Substitutions in an antibody Fv against a Bacillaceae YopX family protein

The target was this YopX family protein: MNEIKFRGLDADGNWFIGSHLKTGTGMHYIVPQNVIGSLPQYSVRAETVGQYSGLVDIKGNQIYNADLIKDDENFIWEVCYKQGVFYAKCDDLLALQILSTVNLYGVVIGNIHEHPELLTA

The starting antibody Fv was: VH: EVKLVESGGGLVQPGGSLKLSCAASGILISEGSMSWVRQTPEKRLEWVAYIRRIEGEKYYPDTVKGRFTISRDNAKNSLYLQMSSLRSEDTAMYYCARLSVSEDSDGTSDVWGAGTTVTVSS VL: DIQMTQSPSSLSASLGGKVTITCKASQDVRNRLAWYQHKPGKGPRLLIQYTNKLQPDIPSRFTGSGSGRDYSFSISNLEPEDIAIYYCLQLRPTRTFGGGTQLEIK

A model of the two together, with the target as the first chain:
């Protein structure tokens, strides 16, 4: 069974992992899954909310939307989601591939939310 | 309007140096993989330099390694190729290219300039 | 550097016909291979990425296939606009073009 979870980044730069809530007013929250008692909900920036792909990299790191994966030839793939499918894209290879064809020979090295300068430098 | 414009080509003697420039408009060079490609008089294409978009690693074939240097200035939206120790076999039309891939377009955005000519002869 | 041997160097074919161009790599390129069209006075134009993925604005009469070291590119139902030089490009750590194929239509 595929685990359904999301991550999101708050205004202070803290990541949260869990269930994603979007309110009718457009607020976004992450509710952690491993809590006892009342369920805290953490306000996160909408653009940073990313779904877990259900896939892991060669070291077992969980792969989320917007992750950056470095392959065995040092090409870097950006994880993206479109119409129900996770892809990986690499400009240097002229490649857009289904994520499950890439995840077994690469390692997550970051994501576009924490490392935007790498994508524009 | 999207375009890349190369400049700096010309006639140079063997052993000389030349710096090519590529100015981008309507697109950002920081949003793709930037390259220099040349076509020889024999109509062969050679990828002579590229910079990876992420982390900025630079690559050269053995034919130019140590003699050519690719660089970019994202603030000026410009790409450069510094060529030194030029040889007659470096005579070619030099093209600038930006390559990017988008899941939204289900493909590649492939932008090339019209080229600038470098002639190496005595 | 990986060498690419492209065959043939030139082709002549009739309108409406089909041609096939091959590229053989000196080592496995893991399907990281593109096909380009180049016409005089213009920059090269990408037709096919990653062995067989056709670009959105390119007609389906262009096809690519292959794996490992051996790759093929075909144009069916040839039209006058297909007169050009065609190149394969391998994209593993270095980039290497094939020698090119001049297509003429008689």
């Amino acid at each position: 069974m595929n685990e359904i979870k999301f991550r999101g980044l708050d205004a202070d730069g803290n990541w949260f992992i869990g269930s994603h809530l979007k309110t009718g007013t457009g607020m976004h929250y992450i509710v952690p899954q491993n809590v006892i008692g009342s369920l805290p909900q953490y306000s996160v920036r909408a653009e940073t909310v990313g779904q877990y792909s259900g896939l892991v990299d060669i070291k077992g790191n969980q792969i989320y939307n917007a992750d950056l994966i470095k392959d065995d030839e040092n090409f870097i793939w950006e994880v993206c989601y479109k119409q129900g499918v996770f892809y990986a894209k690499c400009d240097d290879l002229l490649a857009l591939q289904i994520l499950s064809t890439v995840n077994l020979y690469g390692v997550v090295i970051g994501n576009i939310h924490e490392h935007p300068e790498l994508l524009t430098a | 309007e999207v375009k890349l414009v190369e400049s700096g080509g010309g006639l140079v003697q063997p052993g000389g140096s030349l710096k090519l420039s590529c100015a981008a408009s309507g697109i950002l060079i920081s949003e793709g993989s930037m390259s220099w490609v040349r076509q020889t008089p024999e109509k062969r294409l050679e990828w002579v330099a590229y910079i990876r978009r992420i982390e900025g690693e630079k690559y050269y074939p053995d034919t130019v390694k140590g003699r050519f240097t690719i660089s970019r200035d994202n603030a000026k939206n410009s790409l450069y190729l510094q060529m030194s120790s030029l040889r007659s076999e470096d005579t070619a039309m030099y093209y600038c290219a930006r390559l990017s891939v988008s899941e939204d377009s289900d493909g590649t955005s492939d932008v090339w300039g019209a080229g600038t000519t470098v002639t190496v002869s005595s | 550097d990986i060498q690419m041997t492209q065959s043939p160097s030139s082709l002549s074919a009739s309108l409406g016909g089909k041609v096939t161009i091959t590229c053989k790599a000196s080592q496995d390129v893991r399907n990281r291979l593109a096909w380009y069209q180049h016409k005089p006075g213009k920059g090269p134009r990408l037709l096919i990425q990653y062995t067989n993925k056709l670009q959105p604005d390119i007609p389906s009469r262009f096809t690519g296939s292959g794996s490992g070291r051996d790759y093929s590119f075909s144009i069916s139902n040839l039209e006058p606009e297909d007169i050009a030089i065609y190149y394969c490009l391998q994209l593993r750590p270095t980039r290497t073009f094939g020698g090119g194929t001049q297509l003429e239509i008689k």

The site centred on target residues 89 to 97, where the acids D91 and D92 precede a nonpolar run from L93 to L96. Flanking it were the acidic D71 to E73, the hydrophobic F75 to W77, and the C-terminal tail around L119. Numbering is sequential along each chain. Every structure and binding outcome here is a prediction from a modelled interface, and none was measured. Each trial altered the parent sequence, meaning the best design up to then.

1. The first substitution was light-chain K53R, in CDR-L2, where the lysine grazed target L96. For this variant, predicted affinity declined sharply. No reliable bound structure emerged, and so marginal a contact did not explain why.

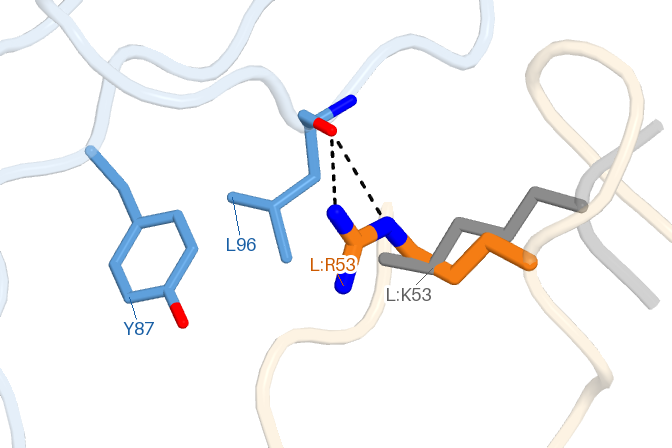
Light-chain K53R near target Y87 and L96, with the old side chain gray, the new one orange and target residues blue. Dashes in these pictures mark polar contacts in a single prediction; the text follows the consensus of the predictions, so the two can differ.

2. Next came heavy-chain E103D/D104K with light-chain R32Y. In CDR-H3, E103 paired with target K89 and lay against C80, K82 and L96, while D104 brushed K82. In CDR-L1, R32 formed salt bridges with target D71 and E73 and touched L93. Checked in silico, the set looked like an upgrade, and it became the parent sequence. D103 kept the bridge to K89, and K104 gained one to target D91, though close to the like charge of K89. Y32 rested on target W77, L93 and A95 and hydrogen-bonded to Q97. Aromatic packing may have outweighed the lost bridges, but no substitution was isolated.

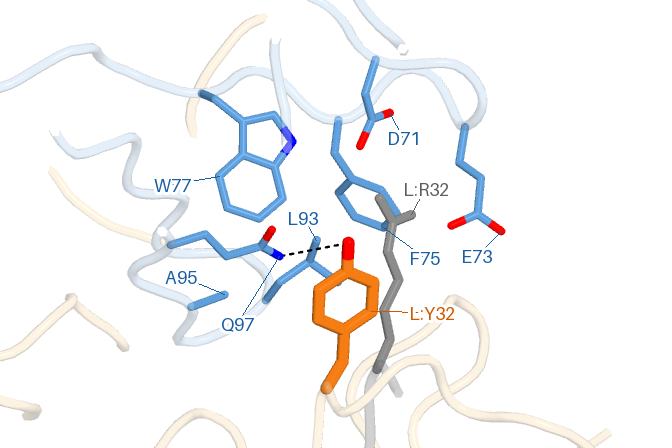
Light-chain R32Y among target D71, E73, W77, L93, A95 and Q97.

3. This trial combined heavy-chain G32Y/R52N with light-chain K53F. G32, in CDR-H1, skimmed target D91, and K53 had no lasting contact. R52, in CDR-H2, lay against target F75 and D92 and hydrogen-bonded to the backbone of E73 and N74. As a variant of the parent sequence, this was predicted to bind far more weakly. Its placement was uncertain. Asparagine may have lacked arginine's reach, though any of the three could have been responsible.

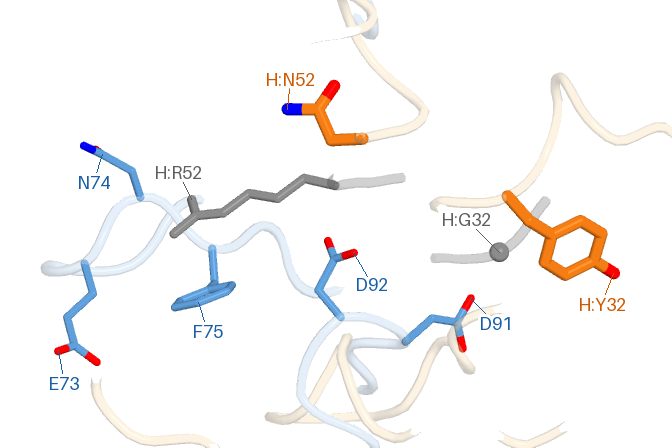
Heavy-chain R52N/G32Y, overlaid on the parent's pose, with target E73, N74, F75, D91 and D92.

4. Heavy-chain S30N replaced a CDR-H1 serine that had no regular contact with the target. Predicted affinity held about steady, and the parent sequence stayed. The asparagine only grazed target L119, probably too lightly to matter.

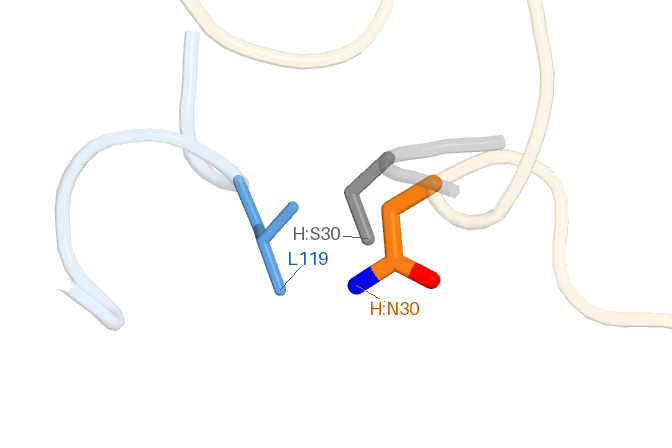
Heavy-chain S30N beside target L119.

5. Heavy-chain R52Y/I54L came with light-chain R95P. Besides R52 on target F75 and D92, this involved its neighbour I54, against target L68, I76 and L119, and R95 in CDR-L3, hydrogen-bonded to the D92 backbone. In silico, it looked like a major downgrade. The complex could not be modelled reliably. Removing both arginines near an acidic residue was a plausible cause, and proline cannot supply R95's hydrogen bond.

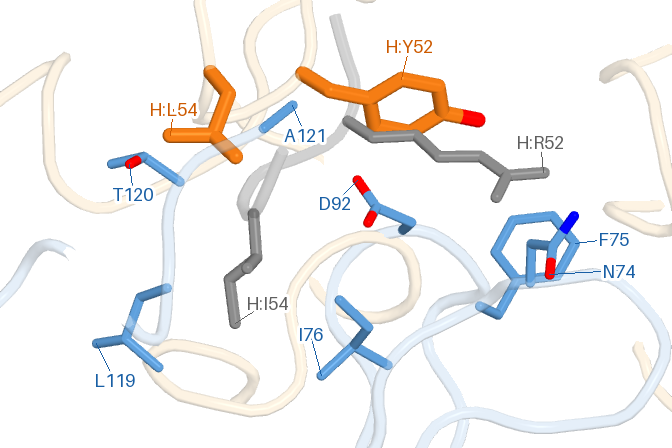
Heavy-chain R52Y/I54L, overlaid on the parent's pose, with target N74, F75, I76, D92 and L119.

6. Heavy-chain G32T/R52Y changed the glycine beside target D91 and the arginine against F75 and D92. The variant was predicted to be a much weaker binder. It had no dependable bound arrangement. Losing R52 was common to this trial and trials 3 and 5, which suggested that its length and charge mattered, although it was never changed alone.

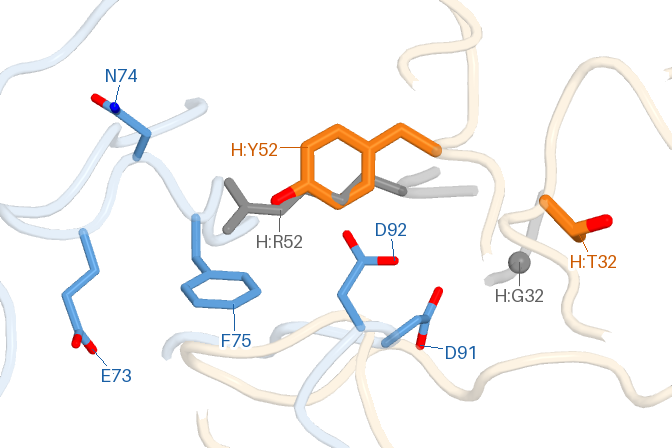
Heavy-chain R52Y/G32T, overlaid on the parent's pose, with target E73, N74, F75, D91 and D92.

7. The next set was heavy-chain E55I/S100N/V101F. E55, in CDR-H2, paired with target K70 and touched I76. In CDR-H3, S100 brushed target D91 and L94, while V101 sat against K89, D91, L94 and A95, its backbone hydrogen-bonded to D91. Predicted affinity declined. I55 met target L118, N100 grazed L94, and F101 kept much of the packing. However, the K70 bridge and the bond to D91 disappeared, as did a bond from the heavy-chain R53 backbone to target D92. Added hydrophobic bulk apparently did not repay those polar losses.

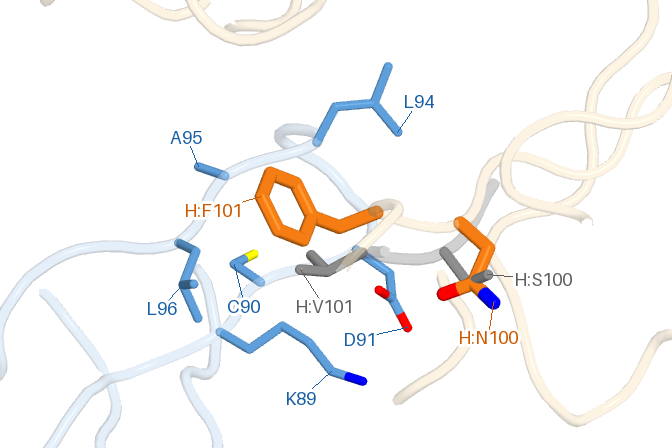
Heavy-chain V101F/S100N beside target K89, D91, L94, A95 and L96.

8. Heavy-chain S33R/L99G was joined by light-chain R92K. S33 hydrogen-bonded to target D92, L99 leaned on L94, and R92 formed a salt bridge with E73. The computed result looked like a severe downgrade. No trustworthy complex was obtained. Arginine may have crowded the serine's space, while glycine left no side chain to cover L94.

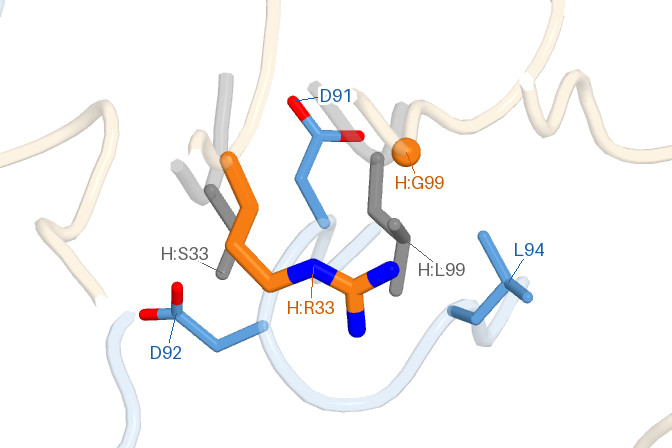
Heavy-chain S33R/L99G near target D91, D92 and L94.

9. Heavy-chain S30N/I54A changed the unengaged serine and the isoleucine against target L68, I76 and L119. This variant was predicted to be a stronger binder and became the parent sequence. A54 touched only I76, and N30 brushed target L119 and T120. Heavy-chain R53 gave up a bridge to target E78 but gained a hydrogen bond to the L119 backbone. Since S30N alone had been neutral, the alanine probably mattered more, perhaps by letting the loop settle against the target's tail.

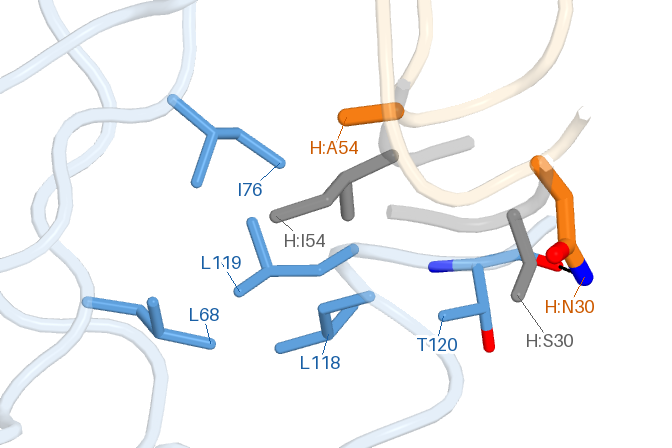
Heavy-chain I54A/S30N near target L68, I76, L118, L119 and T120.

10. Light-chain P93I replaced a CDR-L3 proline resting on target F75. Predicted affinity improved, and the substitution was carried forward. The isoleucine made no persistent contact. Elsewhere, heavy-chain E55 gained a backbone-to-backbone hydrogen bond with target L118, and heavy-chain S33 lost its bond to D92. The benefit may have been indirect, as these contacts did not clearly explain it.

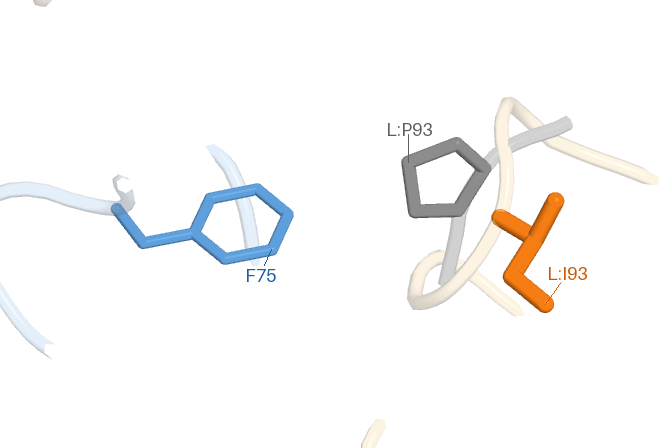
Light-chain P93I beside target F75.

11. Heavy-chain R52H/R53D/E55M altered the charged residues of CDR-H2. R52 lay on target F75 and D92, R53 paired with D91 and bonded to D92 and L119, and E55 engaged K70, I76 and L118. In silico, this looked like a steep downgrade. The binding geometry was unresolved. The loop had probably lost its charge complementarity, with an aspartate now set to face acids.

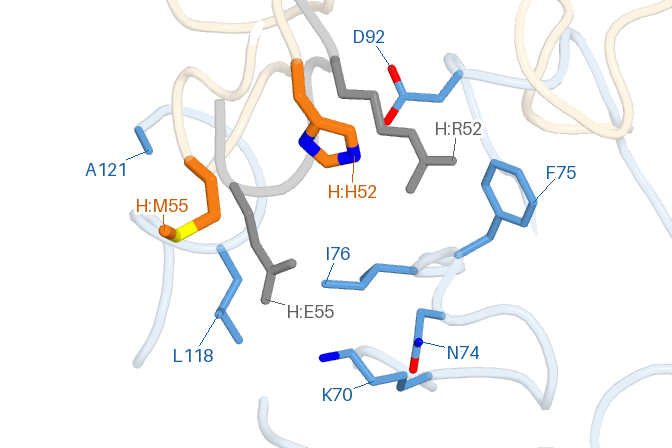
Heavy-chain E55M/R52H, overlaid on the parent's pose, with target K70, F75, I76, D92 and L118.

12. Light-chain Y32E replaced the tyrosine lying on target W77, L93 and A95. The variant was predicted to bind far more weakly. It could not be positioned with confidence. As the only change, it showed this position's importance: glutamate presumably covered the nonpolar patch poorly and was repelled by target D71 and E73.

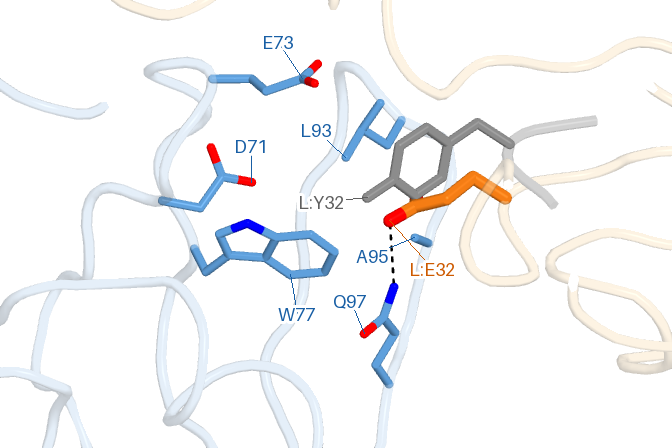
Light-chain Y32E among target D71, E73, W77, L93, A95 and Q97.

13. Heavy-chain L99I and light-chain Y32R changed the leucine on target L94 and the tyrosine on W77, L93 and A95. Predicted affinity fell steeply. The antibody bound differently in the model, with I99 disengaged and R32 against target N74, hydrogen-bonded to its backbone. Losing both holds on the nonpolar surface may have caused the shift.

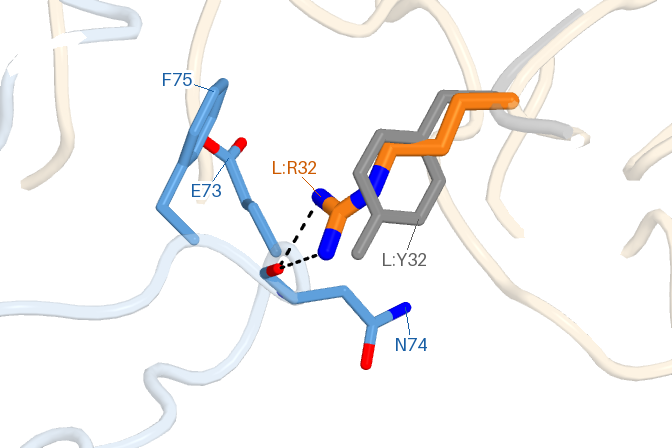
Light-chain Y32R near target E73, N74 and F75, with the parent overlaid on the new pose.

14. Heavy-chain A54L was paired with light-chain A34Y. A54 touched target I76, its backbone bonded to D92, and A34, in CDR-L1, grazed L94. The modelled pair looked like a large downgrade. L54 reached target L118 and L119, and Y34 met L94 and bonded to the L93 backbone. Heavy-chain R52 and R53 found new salt bridges, but R52 left target F75, and R53 lost its packing on D91 and its bond to D92. Either larger side chain may have displaced CDR-H2.

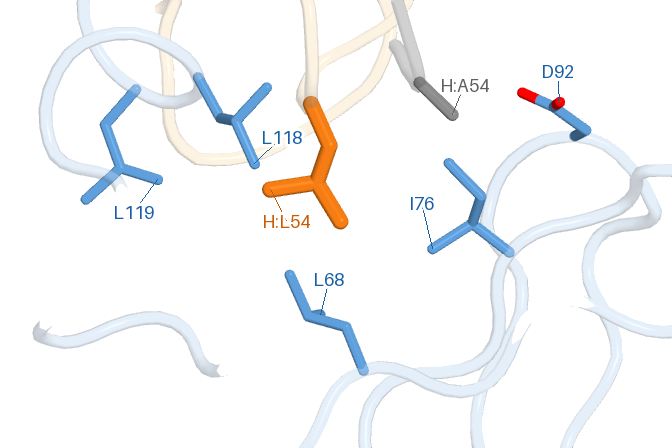
Heavy-chain A54L near target L68, I76, D92, L118 and L119.

15. Heavy-chain R53D and light-chain R92Y replaced arginines that paired with target D91 and E73, respectively. R53 also bonded to target D92 and L119. This variant was predicted to be a far weaker binder. No credible complex was found. Neither replacement could keep those salt bridges, and the aspartate probably added repulsion.

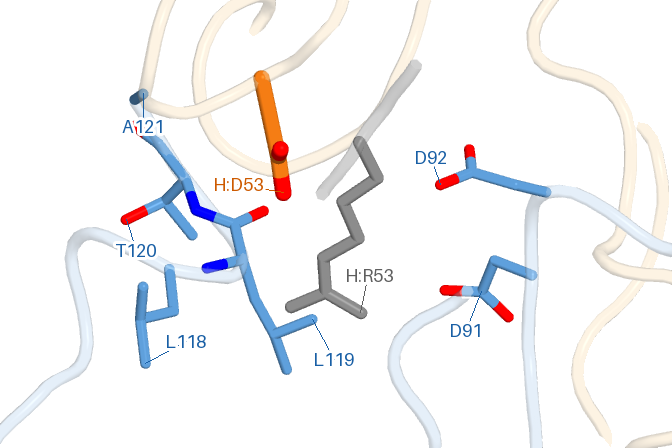
Heavy-chain R53D, overlaid on the parent's pose, with target D91, D92, L119 and T120.

The best design came from trial 10 and carried heavy-chain S30N/I54A/E103D/D104K with light-chain R32Y/P93I. Its interface was confidently modelled, and it was predicted to bind far better than the start: VH: EVKLVESGGGLVQPGGSLKLSCAASGILINEGSMSWVRQTPEKRLEWVAYIRRAEGEKYYPDTVKGRFTISRDNAKNSLYLQMSSLRSEDTAMYYCARLSVSDKSDGTSDVWGAGTTVTVSS VL: DIQMTQSPSSLSASLGGKVTITCKASQDVRNYLAWYQHKPGKGPRLLIQYTNKLQPDIPSRFTGSGSGRDYSFSISNLEPEDIAIYYCLQLRITRTFGGGTQLEIK

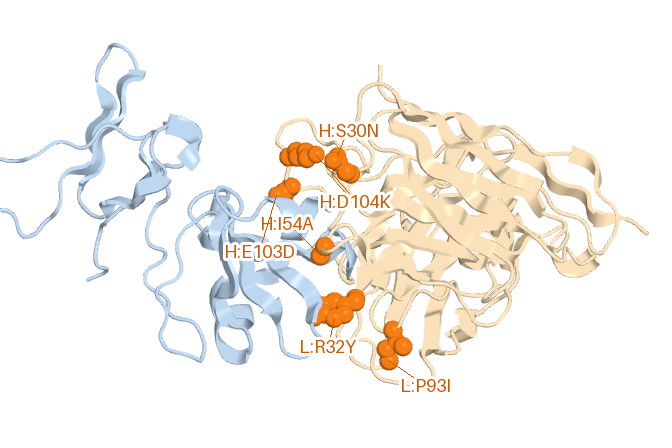
The final complex, with the target pale blue, the binder pale orange and side chains that differ from the start as orange spheres.

The predictions favored nonpolar cover for target W77 and L93 to L96. It came from tyrosines at light-chain 32 and 50, leucines at light-chain 46 and 91, and heavy-chain L99 and V101. Around it, they favored matched charges: heavy-chain R52 and R53 at target D92 and D91, light-chain R30 and R92 at D72 and E73, and heavy-chain E55 and D103 at K70 and K89. A small residue at heavy-chain 54 and isoleucine over proline at light-chain 93 were also preferred.

They disfavored acid at light-chain 32 and, unexpectedly, arginine at light-chain 53. On the weaker evidence of combined substitutions, they also argued against removing the CDR-H2 charges, replacing heavy-chain L99, or adding bulk at heavy-chain 32, 33, 54 and 101 or light-chain 34.